The surface covered by this 76-residue minibinder was a stretch of strands and adjoining loops on a YbjN domain-containing protein from Micrococcales, where aromatic and aliphatic side chains lay among polar and charged ones. All structures and outcomes here were predicted computationally, and none was tested in the lab.

Target sequence: MTQLLARELGAVQLTGDVPTPVTAARVAEWFARHQFSYFVDNDGDLGGLWRGRLFYFFLFGEHSEILQVRGQWHREVAIERLEEVLDVCNEWNADRIWPKAYARVRDNGMVHVVAEVATDLEHGVTDDQLNQLLFCGLSTGSMFFDSLDELYPDPAGVAP

Starting binder sequence: RVFYLNPIDLVATLKIMEDDDRKPFLEFLLNELKNDDSEIGKELVKIAKEFMKVKSEKEFRKLAKELLEYYFKKYQ

A model of the two together, with the target as the first chain:
């Protein structure tokens, strides 16, 4: 395995302090540097599992300058509980800057719960800043989903 | 390794994915686990291979329900 080489290359990159545009290649390089595996979804966006939870890494905007780290809670929720889920998301968002938590109603009538951190990087980003933003999205999204698991301790996925 | 995955979480993750993202994800998972000698890794490979055989959303939902019921009992 080339972990020693990857560490040496990481050290060189840490001496750079000039922001450059965020790109999918830089996000993929960040995965490689940290030995994080990823997949490319049907639309070409990067996805992965962070501590067993699904996260996507989107680049939006006219010049692909907006980085969004978006996690999904692993449970589907019945539509009858939508108001309850919305209250949980609203209370979270009122108390915290990150992540932005919300619910999506799917075509099959199930509710999905999503957490995201989005950052406008129109002026570019250093490697250290990118590292911090990616970990921020993963860590704060995981914290929100941990709070959901505590609030709803039902076994995942068994109840419809 | 950053991933922390069990069989219940795998099935649940597949349920929340867009249906056309499932195959790319399953192929990724099988490639990641091809040299994993752990019991959990081998079990995840078996689950992933079963889902690769599924040809419809109806078959998917049936298999997912059966596996979640099995693993819920196994881990309780």
């Amino acid at each position: 395995m080339t972990q020693l080489l990857a560490r040496e290359l990481g050290a060189v990159q840490l001496t750079g302090d000039v922001p450059t545009p965020v790109t999918a290649a830089r996000v993929a390089e960040w995965f490689a540097r940290h030995q994080f595996s990823y997949f490319v979804d049907n639309d070409g966006d990067l996805g992965g599992l962070w501590r067993g939870r699904l996260f996507y890494f989107f680049l939006f905007g006219e010049h692909s300058e907006i980085l969004q780290v978006r996690g999904q809670w692993h449970r589907e929720v019945a539509i009858e509980r939508l108001e309850e889920v919305l209250d949980v998301c609203n209370e979270w968002n009122a108390d915290r800057i990150w992540p932005k938590a919300y619910a999506r109603v799917r075509d099959n009538g199930m509710v999905h719960v999503v957490a995201e951190v989005a950052t406008d990087l129109e002026h570019g980003v250093t490697d250290d800043q990118l590292n911090q933003l990616l970990f921020c999205g993963l860590s704060t999204g995981s914290m929100f989903f941990d709070s959901l698991d505590e609030l709803y301790p039902d076994p995942a996925g068994v109840a419809p | 390794r950053v991933f922390y995955l069990n069989p219940i979480d795998l099935v649940a993750t597949l349920k929340i994915m867009e249906d056309d993202d499932r195959k790319p994800f399953l192929e990724f998972l099988l490639n990641e686990l091809k040299n994993d000698d752990s019991e959990i890794g081998k079990e995840l490979v078996k689950i992933a291979k079963e889902f690769m055989k599924v040809k419809s959303e109806k078959e998917f939902r049936k298999l997912a329900k059966e596996l979640l019921e099995y693993y819920f009992k196994k881990y309780q």

Each round made substitutions in the best binder so far, the incumbent, and was judged against it.

Round 1 combined I16V + F28W. The binder's I16, in helix 1, had touched target L54, Q72, H74 and H112, while its F28, in helix 2, lay against target S37, Y38 and F39. Predicted affinity rose sharply, and the pair was kept. The tryptophan added hydrogen bonds to target S37 and the Y38 backbone and reached L49, whereas the valine lost L54. The larger ring with its NH donor was the likelier cause, though this round did not separate the two.

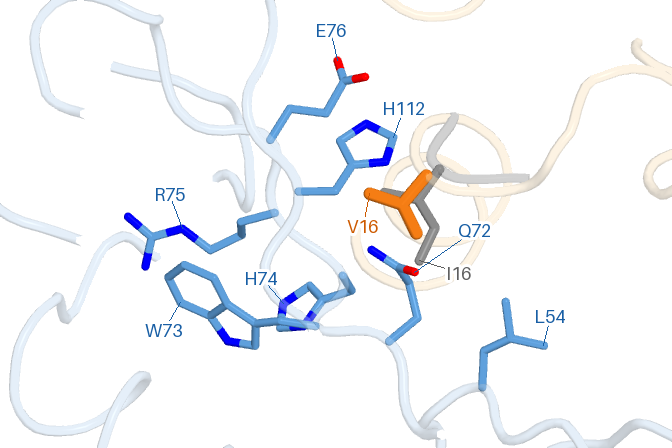
I16V near target L54, Q72, H74 and H112, with the old side chain gray, the new one orange and target residues blue. Throughout, dashed lines are the polar contacts of just the one model drawn; a bond that most other predictions lack is treated as absent in the text.

Round 2 tried A12Q in helix 1, where the alanine had rested against target H74. The predicted effect was positive, making this the incumbent. Glutamine kept that contact and added a hydrogen bond to the histidine, which a methyl group cannot offer and which may explain the gain.

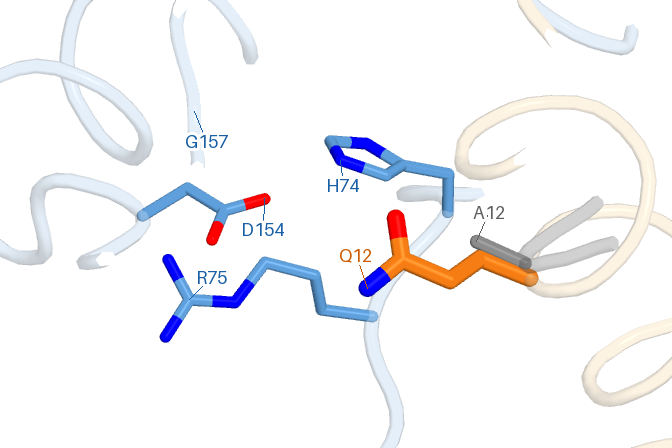
A12Q beside target H74 and R75.

Round 3 brought I8V + T13L + D21F. In helix 1, I8 had no steady partner and T13 touched target L54. In helix 2, D21 sat near the like-charged target D41 and hydrogen-bonded to Y56 and the N42 backbone. Predicted affinity fell. The leucine shifted to target L49, and the phenylalanine spread over a patch including F39, Y56 and F58. Losing the aspartate's hydrogen bonds may have outweighed that extra surface.

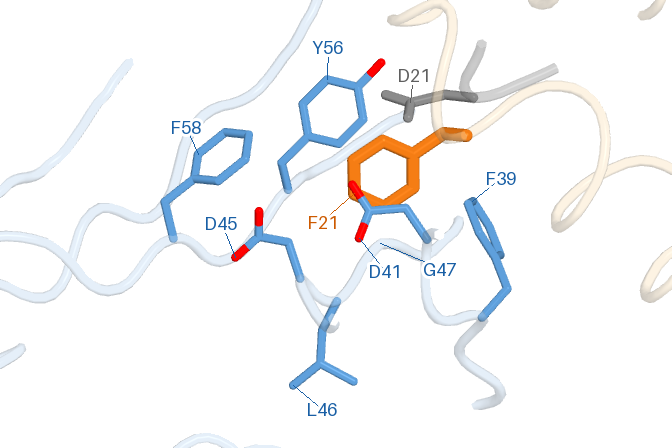
D21F among target F39, D41, Y56 and F58.

Round 4 tested V2S + D21F + F25L. The binder's V2, in the opening loop, had no steady contact, D21 made the bonds just described, and F25 in helix 2 leaned on target F39 and L49. The set was predicted to weaken binding greatly. The aspartate's bonds vanished again, and leucine reached the same partners as F25 but perhaps filled the space less well.

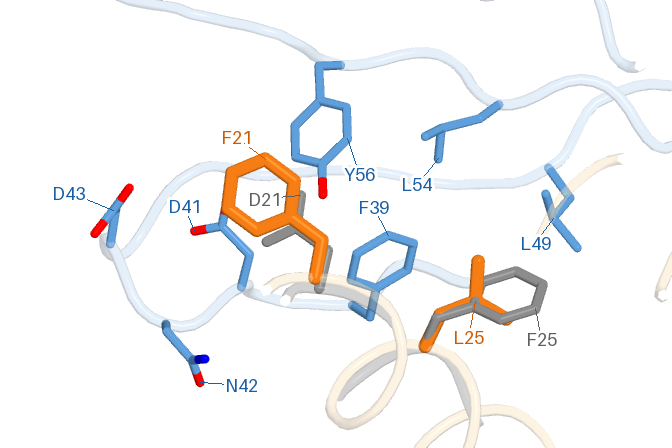
D21F and F25L with target F39, D41, L49 and Y56.

Round 5 was Y4R + L5F + I40Y. In the binder's opening loop, Y4 had touched target R51 and L5 touched target L49; I40 in helix 3 had no steady partner. The predicted effect was negative. The phenylalanine kept L49 and the new tyrosine found no partner, while the arginine only grazed target G52, possibly because it was repelled by R51.

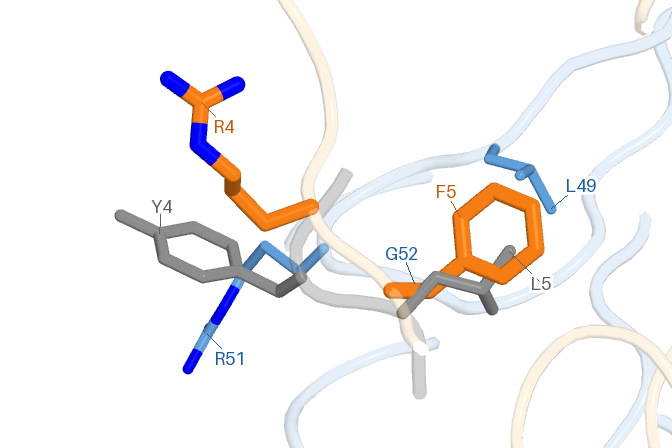
L5F and Y4R near target L49, R51 and G52.

Round 6 made T13Q + D21K + R61T, replacing the threonine on target L54, the aspartate beside target D41, and a helix 4 arginine salt-bridged to target E76. Predicted affinity hardly moved, and the incumbent stayed. The glutamine hydrogen-bonded to the target's G52 backbone and the lysine paired with D41 and D45, but the E76 bridge was gone. Gains and losses may have cancelled.

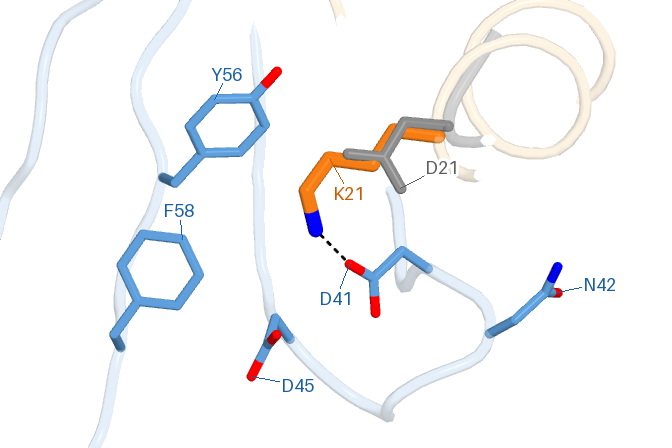
D21K with target D41, D45 and Y56.

In round 7, E18L replaced a glutamate in the loop after helix 1 that had formed a salt bridge with target R106. This was predicted to weaken binding. Leucine scarcely reached the arginine, suggesting that a hydrophobic side chain was a poor match for this charged spot.

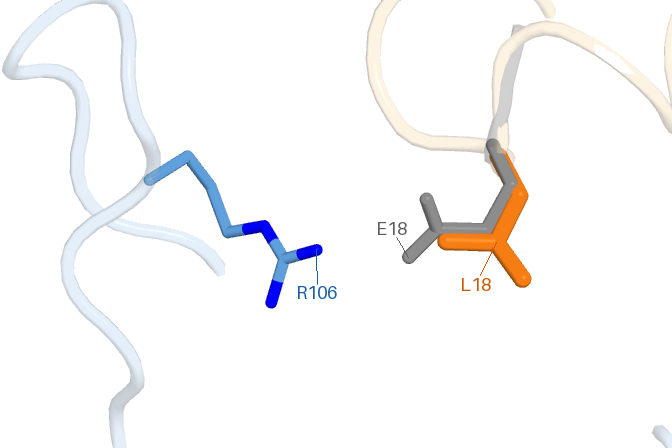
E18L beside target R106.

Round 8 tried W28L, at the tryptophan lying across target S37, Y38, F39 and L49. Predicted affinity fell steeply. Leucine still touched the first three but lost L49 and the hydrogen bonds. As a lone substitution, it showed how much the model depended on this position, probably for both the indole's breadth and its donor.

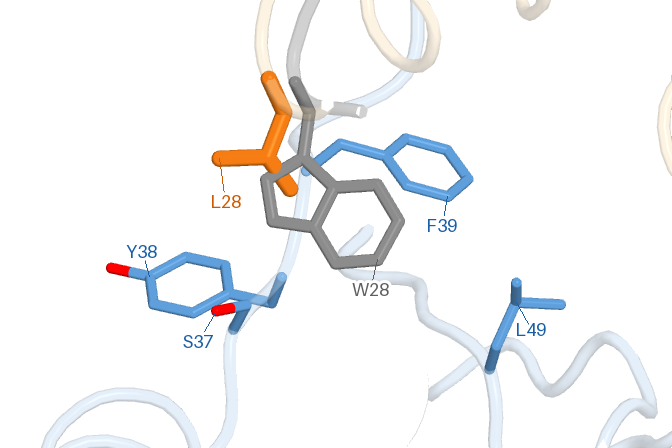
W28L against target S37, Y38, F39 and L49.

Round 9 paired N6I + E32R. The binder's loop residue N6 had no steady contact, and E32 in helix 2 hydrogen-bonded to target S37. The predicted effect was strongly negative. Arginine still bonded to S37, but the binder's W28 no longer did. Disturbing that arrangement was one possible cause, and a change in the loop's shape from N6I was another.

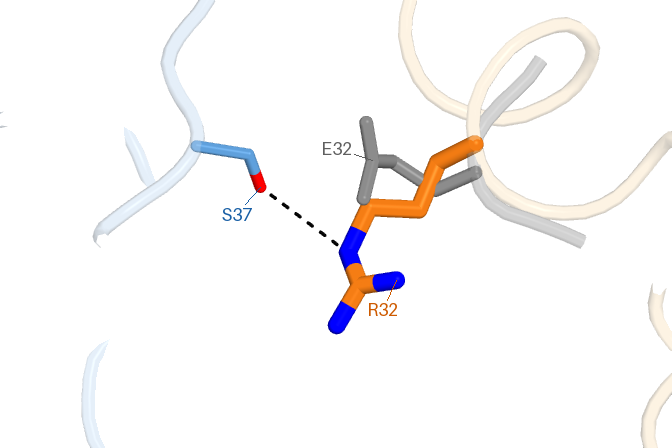
E32R next to target S37.

Round 10 made D9L in helix 1, where the aspartate had only brushed target H74. Predicted affinity rose, and the substitution was carried forward. Leucine settled against target G52 and H74, although the binder's Q12 lost its hydrogen bond to that histidine. A nonpolar side chain was presumably easier to bury there than a carboxylate.

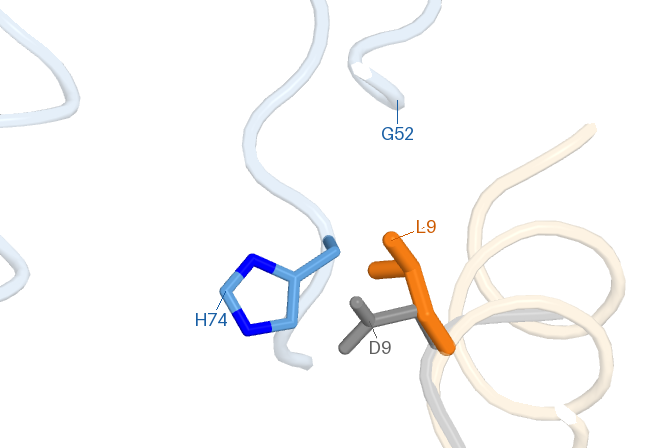
D9L with target G52 and H74.

Round 11 tested R1N at the binder's N-terminus, which had been in marginal contact with target S37. The predicted effect was neutral, so the incumbent stood. Asparagine made a main-chain hydrogen bond with the target's L49 backbone, perhaps offset by the loss of a bond from binder Y4 to target R51.

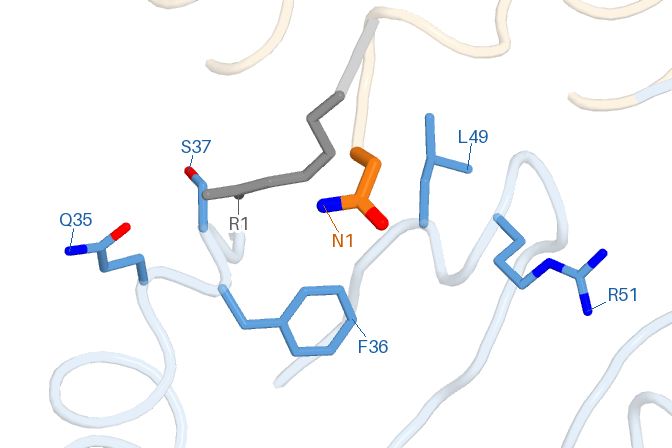
R1N near target S37, L49 and R51.

Round 12 combined V16W + D21R + R61N. The valine had touched target Q72, H74 and H112, the aspartate had bonded to N42 and Y56, and the arginine had paired with E76. Together these were predicted to weaken binding considerably. The new arginine formed salt bridges with target D41, D43 and D45, the E76 bridge disappeared, and the tryptophan reached target V114 and the W73 backbone but left H74. Too much bulk at position 16 was a plausible, unisolated cause.

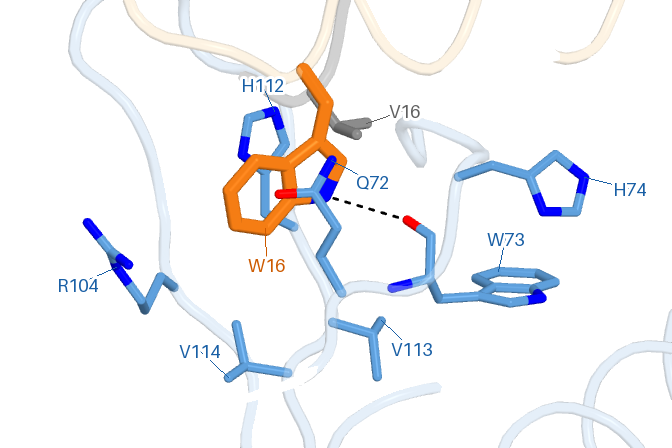
V16W among target Q72, W73, H74, H112 and V114.

Round 13 brought R1N + V16I + R61E, changing the arginine near target S37, the valine on Q72, H74 and H112, and the arginine bridged to E76. The predicted effect was positive, and all three entered the incumbent. Isoleucine regained target L54 and made a backbone hydrogen bond to Q72, asparagine again bonded to the L49 backbone, and glutamate had no steady partner. With R1N neutral alone, the fuller fit of isoleucine seemed the simplest explanation, though R61E may have contributed.

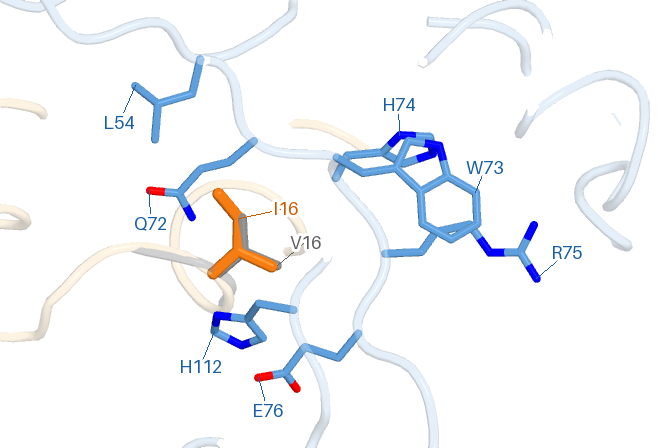
V16I with target L54, Q72, H74 and H112.

Round 14 tried E18R + F72Y. The glutamate had paired with target R106, and the binder's F72, in helix 4, touched target A156. Predicted affinity was essentially unchanged, and neither was kept. Arginine switched the salt bridge to target D43, while tyrosine added a hydrogen bond to D154, perhaps worth little more than its bonds to water.

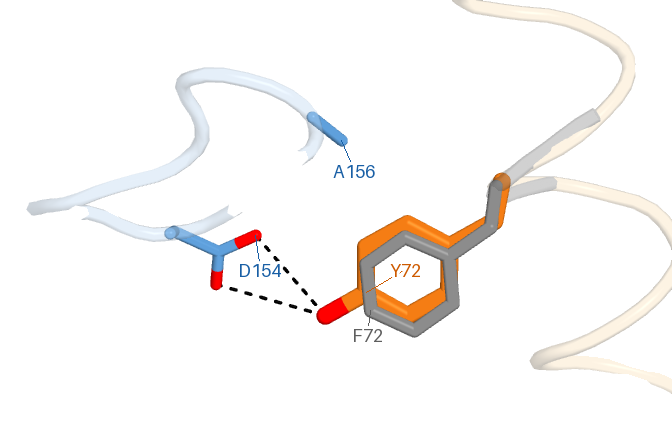
F72Y beside target D154 and A156.

In round 15, F72R replaced that same ring on target A156. The predicted effect was negligible, leaving the incumbent in place. Arginine only skimmed target D154 and A156, which suggested that this contact carried little weight.

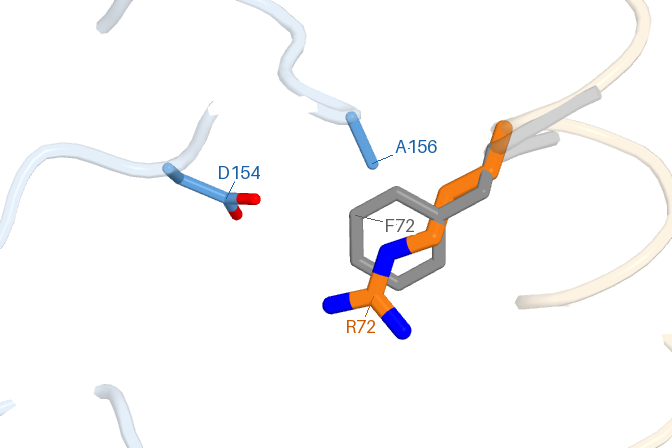
F72R beside target D154 and A156.

Round 16 tested E18R alone, again replacing the partner of target R106. Predicted affinity held level, and the glutamate stayed. Arginine paired with target D43 as before. Either charge could apparently find a partner here, an option that leucine had lacked.

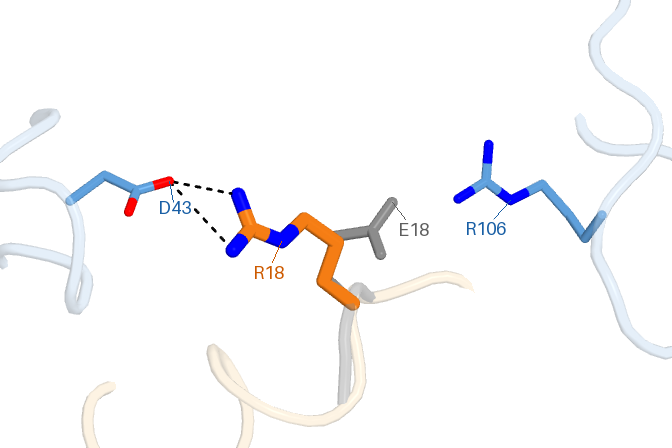
E18R with target D43 and R106.

Round 17 made Y4D, at the loop tyrosine lying against target R51. This was predicted neither to strengthen nor to weaken binding appreciably, and it was not adopted. Aspartate made only glancing contact with target R51 and G52, so the ring appeared dispensable, although new hydrogen bonds to target N42 elsewhere may have compensated.

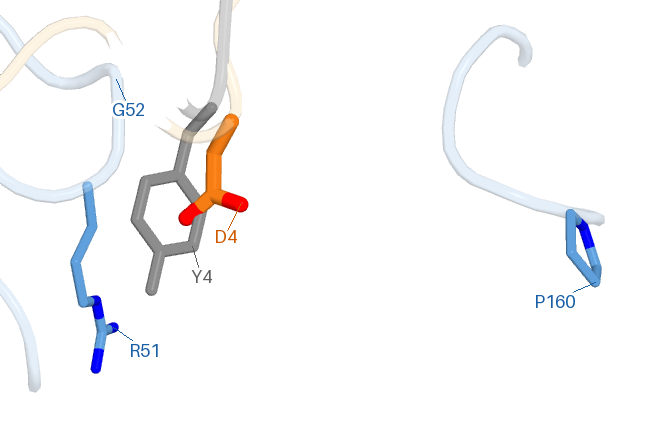
Y4D near target R51, G52 and P160.

Round 18 was T13S + I16V + W28F. The threonine and isoleucine had shared target L54, the latter also touching Q72, H74 and H112, and the tryptophan had bonded to S37 and the Y38 backbone. A large fall in predicted affinity followed. Both smaller helix 1 residues lost L54, and phenylalanine kept the tryptophan's neighbours without its hydrogen bonds. Either loss could have mattered.

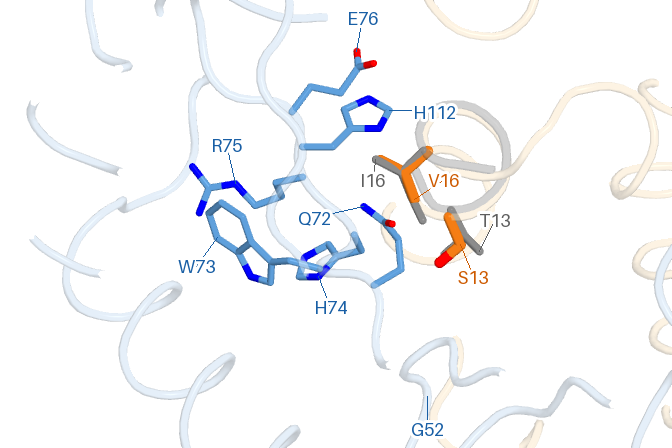
I16V and T13S with target G52, Q72, H74 and H112.

Round 19 tried I16Y, at the isoleucine nestled among target L54, Q72, H74 and H112. It was predicted to weaken binding greatly. Tyrosine hydrogen-bonded to the backbones of target W73 and V113 but gave up L54 and the backbone bond to Q72. As with tryptophan, a large ring seemed to suit this site poorly.

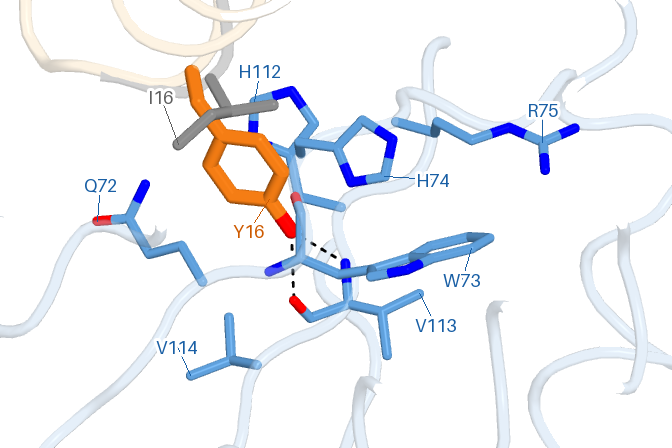
I16Y among target Q72, W73, H74, H112 and V113.

The best design overall was the incumbent from round 13, which differed from the start by R1N + D9L + A12Q + F28W + R61E. Its predicted affinity was far higher than the starting binder's, and its interface was modelled with confidence.

Final binder sequence: NVFYLNPILLVQTLKIMEDDDRKPFLEWLLNELKNDDSEIGKELVKIAKEFMKVKSEKEFEKLAKELLEYYFKKYQ

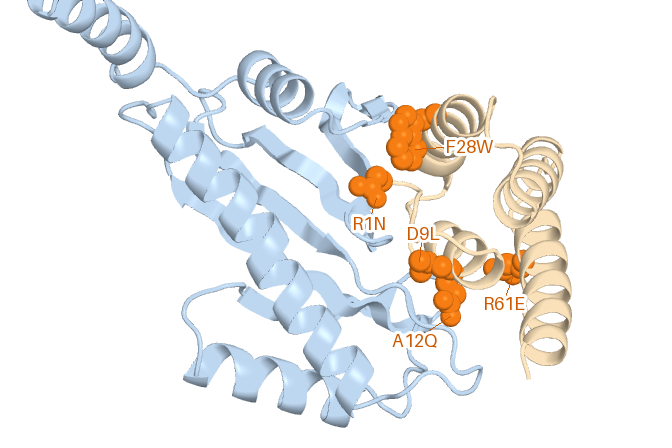
The final complex, with the target pale blue, the binder pale orange and side chains that differ from the start as orange spheres.

For this target, the predictions most clearly favored tryptophan at binder position 28, covering target S37, Y38, F39 and L49 while also hydrogen-bonding there. Along helix 1 they favored isoleucine at 16, spanning target L54, Q72, H74 and H112, with leucine at 9 and glutamine at 12 against H74. Position 18 did best with a charged side chain, of either sign. The binder's T13, D21, F25 and E32 looked worth retaining, although they were changed only in combinations, while positions 1 and 72 were tolerant and position 4 accepted aspartate.

The predictions argued against a smaller residue at 28, a bulky aromatic at 16, leucine at 18 and, less certainly, phenylalanine at 21. Extra salt bridges and hydrogen bonds did not reliably raise predicted affinity, which seemed to depend more on a close fit at the target's F39 and H74 patches.